# Fitting a minibinder to glycine transferase

This site on a Pseudomonadota glycine transferase poses a mixed chemical problem: arginines, acidic side chains, hydrophobic patches and exposed loop backbone each call for a different partner. A 67-residue minibinder must accommodate them all.

Target sequence: MKRLAGMQPYFFPYLGYWQLIAAVDYFVLFDEAQYINRGWINRNRILKQGGSWQYIQVPVARHPLDTAIRDVNIAPLPGWKTKIVNQLAHYRTKAPHFGETMELVESLLFGGQEQGISTLNCRIVRALCEALSIRSEIVVSSDCEFDYSTVTESGDYALVHALHMGATEVINPANGIHLLDEEKLKRNGIALSALLPPRLAYPQVAGSFEPSLSIIDVMMFNGLAETSKLLSARTIVPAGQSVEPVGQLDRT

Starting binder: NAELKREARRLAIRVQQDDSLSEEEHERLLRELYELLVKIRRNRSDDDDDSENSRLIRRYFPYIEVF

This is the structural model for those sequences.
């Protein structure tokens, strides 16, 4: 019995993304999906000084509407990595694991010179999986020769990936589970389960908690070991029990 | 379903290309697009529509976490 999940390659994604990776045997970084502006591929959220959130961003080059993520280039604008480091500086006085986390983040940002945003994100996801002791097998969809000729709706990509990899269960975030066809998956011998959004708060700043921030924030306040433990604090339910009503979407 | 798909395509284009949207407006439009795609899936028949609208929509949310 093998479990599969997939997601677009996000930039320093939120806790639930890592919980999803940790919950499966195979995780597909789906770089063949269409790039989505103002999503999570080129940006994520960290604390703003004084509370609330701000974006950290990778600048992306102009591209046509239907460009696949694997074909989107990072814009040749200098200084965006340094800008992100500067946006994180205020954590120094608040975060017990600032030094360790900043060292890791700087290593990840400056440790490569990728032309493509997907290549950057895939490298960071793989490196953080190692740091967080996630043993799941990670594949990049464009490396796998998936055959999409049978895809007629957006939910069919998960079926194609599962059949190719020999998985018998697909886990998808509860947000959006209704676009997957559970009956079609069942007819192909594949169970569908939902990962519920993380509902836990970790010690962040006194008196408040800003949810759904980048893994960077989680590591700042918890460190690698405790962050790794938070991956097990997840809830997975059969898709028929998913409680996410249409129109209530988590931004994560 | 042809009319619903045309509306979904227009909304997907706007969400992707309208830089004037506030964060709240962008999020609201994404929720509307998601709801529309769910409605299209619920209303599907054995008739498969391979139009450009369907092709664009198919690749927009292939793994289902909208945000």
């Amino acid at each position: 019995m093998k479990r599969l999940a997939g997601m677009q390659p996000y930039f320093f994604p939120y806790l639930g993304y890592w919980q999803l990776i940790a919950a499966v045997d195979y995780f597909v970084l789906f770089d063949e999906a269409q790039y989505i502006n103002r999503g999570w591929i080129n940006r994520n959220r960290i604390l703003k000084q004084g509370g609330s959130w701000q974006y950290i961003q990778v600048p992306v080059a102009r591209h046509p509407l239907d460009t696949a993520i694997r074909d989107v280039n990072i814009a040749p604008l200098p200084g965006w990595k340094t800008k992100i480091v500067n946006q994180l500086a205020h954590y120094r006085t608040k975060a017990p694991h600032f030094g360790e986390t900043m060292e890791l983040v700087e290593s990840l940002l400056f440790g490569g010179q990728e032309q493509g945003i997907s290549t950057l994100n895939c490298r960071i996801v793989r490196a953080l999986c190692e740091a967080l002791s996630i043993r799941s097998e990670i594949v990049v969809s464009s490396d796998c020769e998936f055959d999409y000729s049978t895809v007629t709706e957006s939910g069919d990509y998960a079926l194609v990936h599962a059949l190719h990899m020999g998985a018998t269960e697909v886990i998808n975030p509860a947000n959006g589970i209704h676009l997957l066809d559970e009956e079609k998956l069942k007819r192909n011998g594949i169970a569908l389960s939902a990962l519920l959004p993380p509902r836990l708060a970790y010690p962040q700043v006194a008196g408040s908690f800003e949810p759904s921030l980048s893994i960077i924030d989680v590591m700042m306040f918890n460190g690698l070991a405790e962050t790794s433990k938070l991956l097990s604090a997840r809830t997975i339910v059969p898709a028929g029990q998913s409680v996410e009503p249409v129109g209530q979407l988590d931004r994560t | 379903n042809a009319e619903l798909k045309r509306e979904a395509r227009r909304l997907a284009i706007r969400v992707q290309q309208d830089d004037s949207l506030s964060e709240e407006e962008h999020e609201r439009l994404l929720r509307e697009l998601y709801e529309l795609l769910v409605k299209i899936r619920r209303n599907r028949s054995d008739d498969d529509d391979d139009s450009e609208n369907s092709r664009l929509i198919r690749r927009y949310f292939p793994y289902i976490e909208v945000f």

Nothing here is measured in a lab: structures are computed, and each effect is judged from the predicted interface. Every trial makes substitutions in the parent, meaning the best binder so far.

## Trial 1: E23L, E27D, F67R

E23L, E27D and F67R: keep or toss? Toss; predicted binding worsens. In helix 2, L23 packs against target W53 and Y55 but cannot replace glutamate's salt bridges to R38 and R43 or its hydrogen bond to Y55. That loss may outweigh D27 pairing with target R45 and R67 reaching target Y14, W40 and S212.

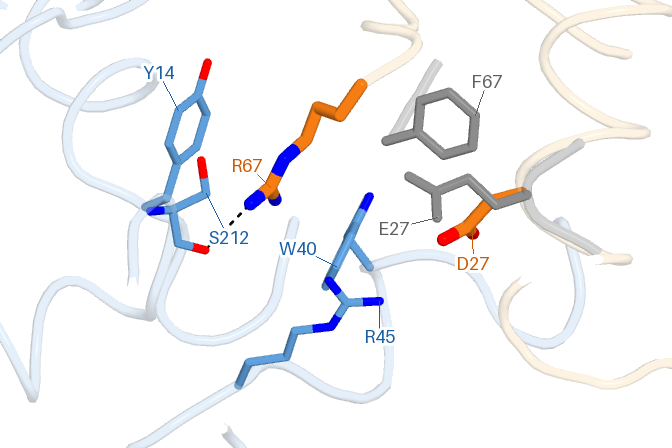
F67R and E27D near target Y14, W40, R45 and S212, with old side chains gray, new ones orange and target residues blue. Throughout, dashed lines are the polar contacts of just the one model drawn; the text goes by what most predictions agree on, which may be fewer bonds.

## Trial 2: E27K, R59I, V66Y

Do E27K, R59I and V66Y leave affinity intact? No, predicted affinity drops. K27 forms a salt bridge with target D250, but I59, in helix 3, loses arginine's hydrogen bonds to the backbone of target E32 and Q34, a possible cause. Position 66 has no stable partner either way.

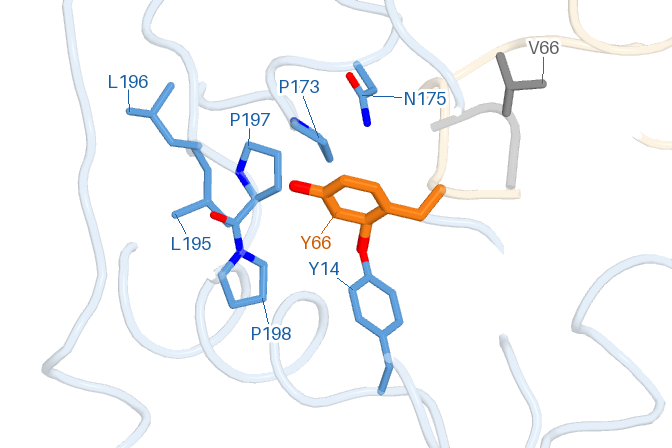
V66Y near target Y14, P173 and N175.

## Trial 3: Y60F, F67D

Do Y60F and F67D make a better or a worse binder? Neither; it is predicted to stay comparable. F60 still rests against target Q34 and I36, while the terminal residue leaves target R251 and only grazes G247.

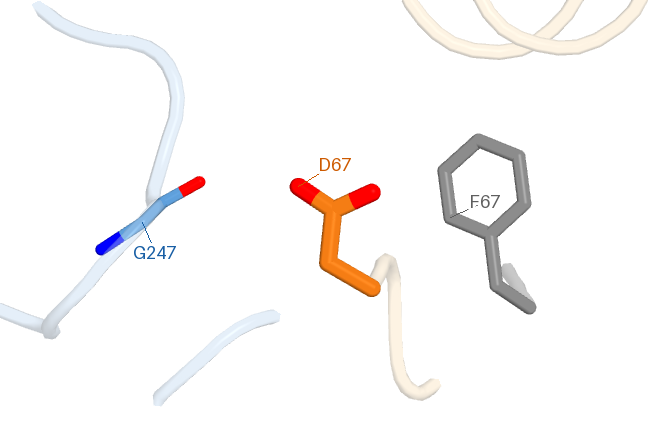
F67D beside target G247.

## Trial 4: Y60F

Is Y60F alone expected to enhance or reduce affinity? It is expected to do neither. This helix 3 ring loses touch with target Q34 but stays on I36, suggesting that its hydroxyl is dispensable.

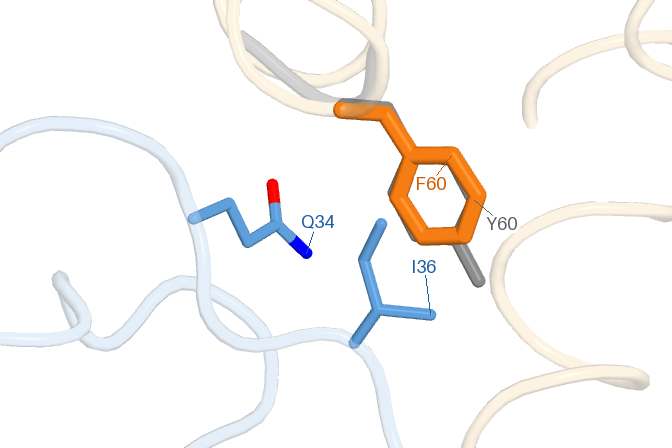
Y60F beside target Q34 and I36.

## Trial 5: R31F, P62H, E65W

Are R31F, P62H and E65W bad news for binding? Yes, the prediction is worse. In the binder's tail, W65 reaches target G6 and M7 but gives up glutamate's hydrogen bond to Y14. H62 keeps proline's neighbours, and position 31 shifts from target L249 to G247. The lost bond or added bulk could be responsible.

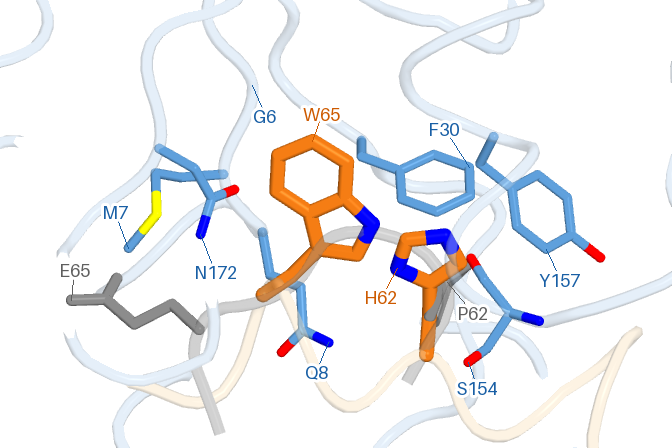
E65W and P62H among target G6, M7, F30 and Y157.

## Trial 6: H26R

H26R: keep or toss? Either; predicted binding is unaffected, so the parent stays. Like histidine, this helix 2 arginine lies against target R38. It adds hydrogen bonds to the backbone of target N37 and R38, perhaps offset by repulsion from R38 and R43.

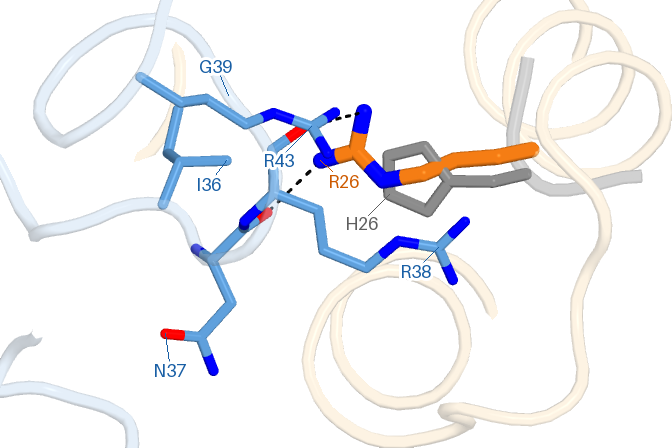
H26R near target N37, R38 and R43.

## Trial 7: R44H, Y60F

Do R44H and Y60F leave affinity intact? Yes, modelled affinity holds. Loop residue 44 loses its salt bridge to target D181, while F60 preserves the ring's packing. The bridge seems expendable, though a new hydrogen bond from binder R42 to target H178 may compensate.

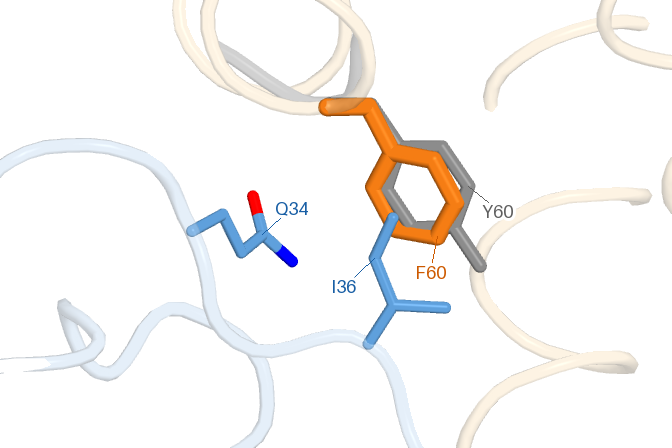
Y60F with target Q34 and I36.

## Trial 8: A12M, F67D

Do A12M and F67D make a better or a worse binder? A better one, by prediction, and both are carried forward. In helix 1, M12 reaches target L65, where alanine had no lasting contact. D67 replaces packing against target R251 with a salt bridge, despite nearby acidic D250. Either could help, although F67D brought no gain in trial 3.

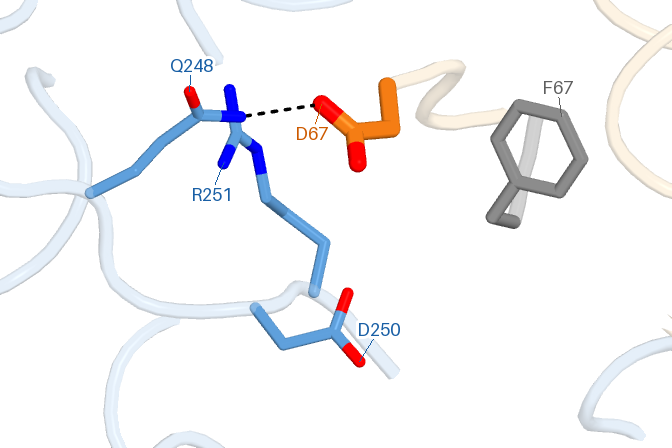
F67D near target Q248, D250 and R251.

## Trial 9: S22Y, P62F

Are S22Y and P62F expected to enhance or reduce affinity? They are expected to reduce it. Loop residue 22 only brushes target R38 in either form. F62 leaves proline's contact with target F30 and spreads toward G155, A158 and L180, so a large ring may seat the tail less well.

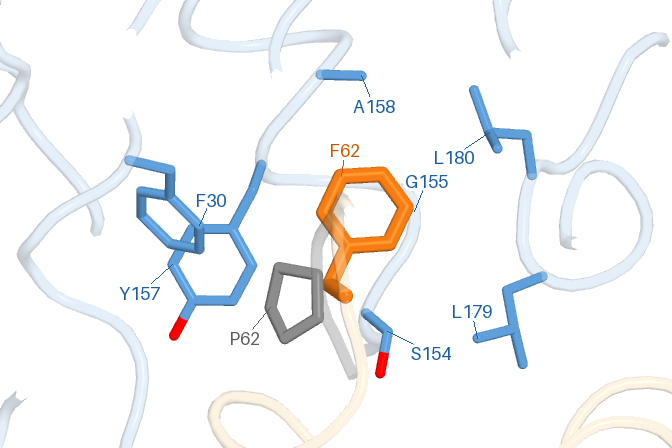
P62F among target F30, S154, Y157 and L180.

## Trial 10: H26W

Is H26W bad news for binding? No, it is predicted to be neither good nor bad. Tryptophan stays against target R38 and trades a hydrogen bond to the N37 backbone for contact with G39, apparently an even exchange.

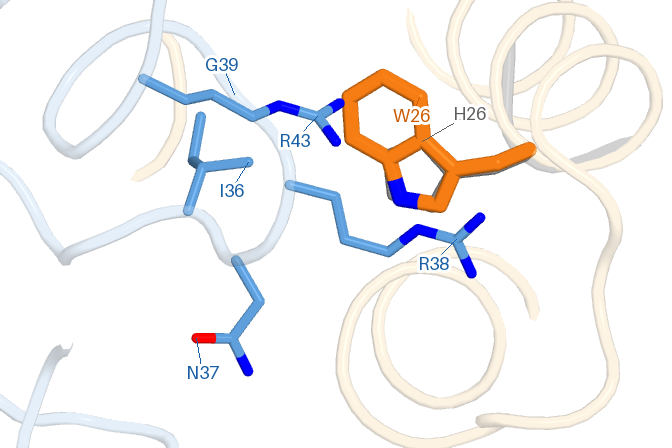
H26W beside target N37, R38 and G39.

## Trial 11: Y34V, R41L

Y34V and R41L: keep or toss? Toss; predicted binding worsens greatly. In the parent, both helix 2 residues hydrogen-bond to the backbone of target H178, and R41 pairs with target D181. The shorter, nonpolar replacements retain only target L179 as a partner. Losing polar anchors and broad packing together probably explains the fall.

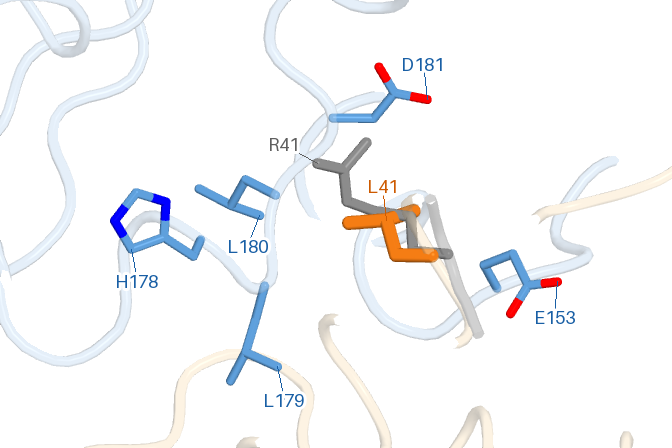
R41L near target H178, L179 and D181.

## Trial 12: E35L, L37G, R44H

Do E35L, L37G and R44H leave affinity unchanged? No, predicted affinity actually increases, and all three join the parent. In this comparison, positions 35 (helix 2) and 44 lack stable partners before and after, and position 37 (helix 2) merely skims target L179. The contacts do not explain the gain.

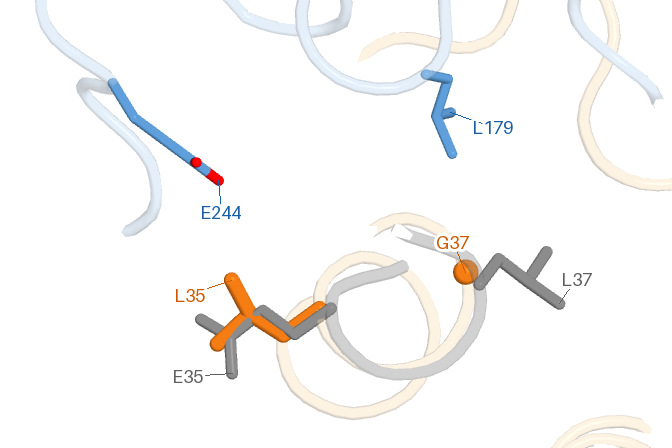
E35L and L37G with target L179 and E244.

## Trial 13: D67S

Does D67S make a better or a worse binder? A better one, as modelled, and it is kept. In this parent D67 only grazes target N175, and serine has no regular partner. The benefit may be indirect: with the terminal side chain uncharged, binder E65 gains a hydrogen bond to target Y10, and the binder's V66 backbone gains one to target N175.

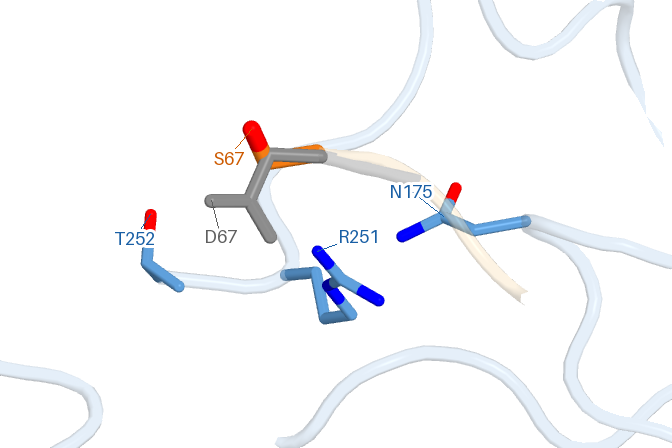
D67S near target N175, R251 and T252.

## Trial 14: R10A

Is R10A expected to enhance or reduce affinity? Neither is expected. This helix 1 position makes no persistent target contact with either side chain.

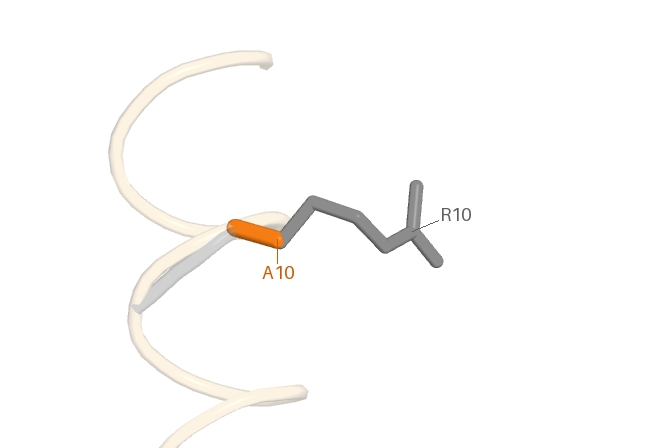
R10A, with no target residue close enough to draw.

## Trial 15: E27D, R59Y

Are E27D and R59Y bad news for binding? Yes, computed binding weakens. The shorter D27 loses the salt bridge to target R45. Y59 keeps its backbone pairing with target Q34 but lacks arginine's hydrogen bond to the backbone of target D66. Either loss could matter.

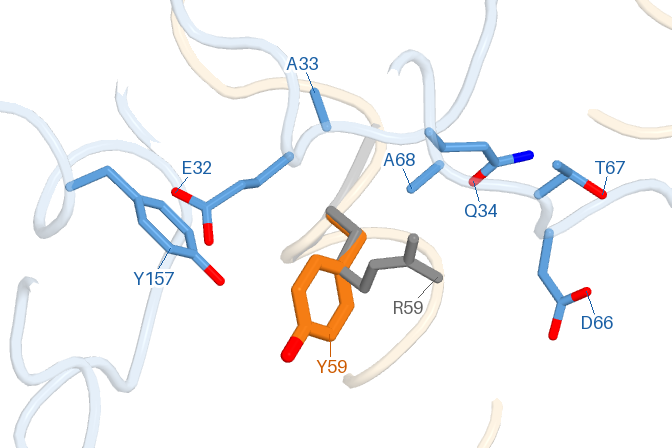
R59Y near target E32, Q34 and D66.

## Trial 16: I13E, P62A

I13E and P62A: keep or toss? Either; predicted binding is about the same, and the parent stays. In helix 1, E13 still leans on target L65. A62 loses target S154 but retains F30, Y157 and the hydrogen bond to Q8, suggesting that a small side chain suffices.

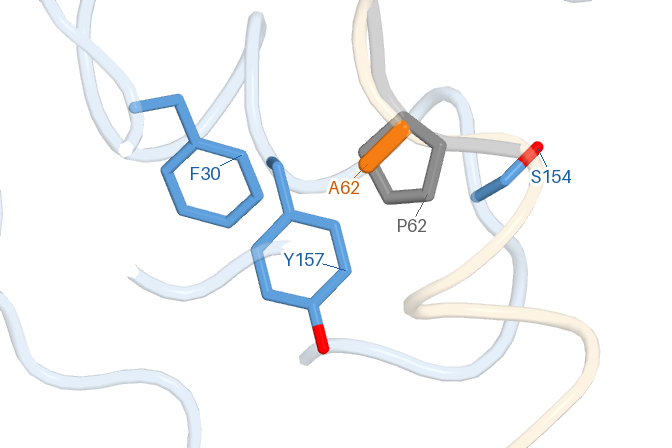
P62A beside target F30, S154 and Y157.

## The resulting design

The best design comes from trial 13. It carries A12M, E35L, L37G, R44H and F67S, and its confidently modelled interface is predicted to be far better than the starting one.

Final binder: NAELKREARRLMIRVQQDDSLSEEEHERLLRELYLLGVKIRRNHSDDDDDSENSRLIRRYFPYIEVS

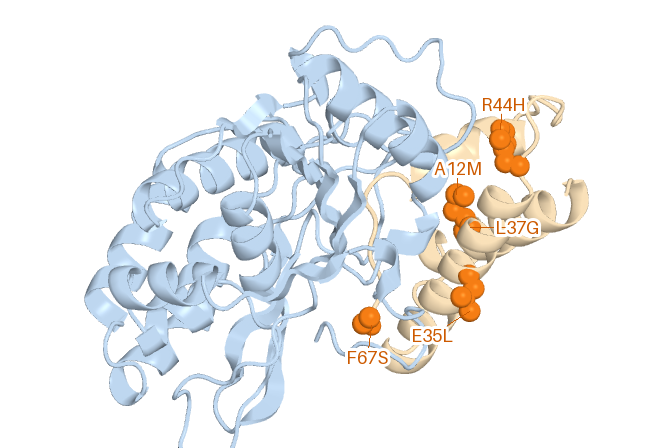
The final complex, with the target pale blue, the binder pale orange and side chains that differ from the start as orange spheres.

## What this target wants

The predictions favor two polar anchors on helix 2. Binder E23 and E27 offer negative charge to target R38 and R45. Binder Y34 and R41 cover target L179 and hydrogen-bond to the H178 backbone; replacing both with smaller nonpolar residues causes the largest predicted loss.

Farther along the binder, they favor arginine at 59 to reach target backbone, a ring at 60 against target I36, a small residue at 62 beside target F30, glutamate at 65 for target Y10 and Y14, and serine over aspartate at 67. Methionine at 12 may add useful packing. Binder Q16 and Y63 are well connected but untested, while positions 10 and 26 tolerate the substitutions tried.

The predictions argue against removing or shortening the helix 2 anchors, replacing R59, or putting bulky rings at 62 or 65. These cautions all come from combined substitutions, so each position's share remains an inference.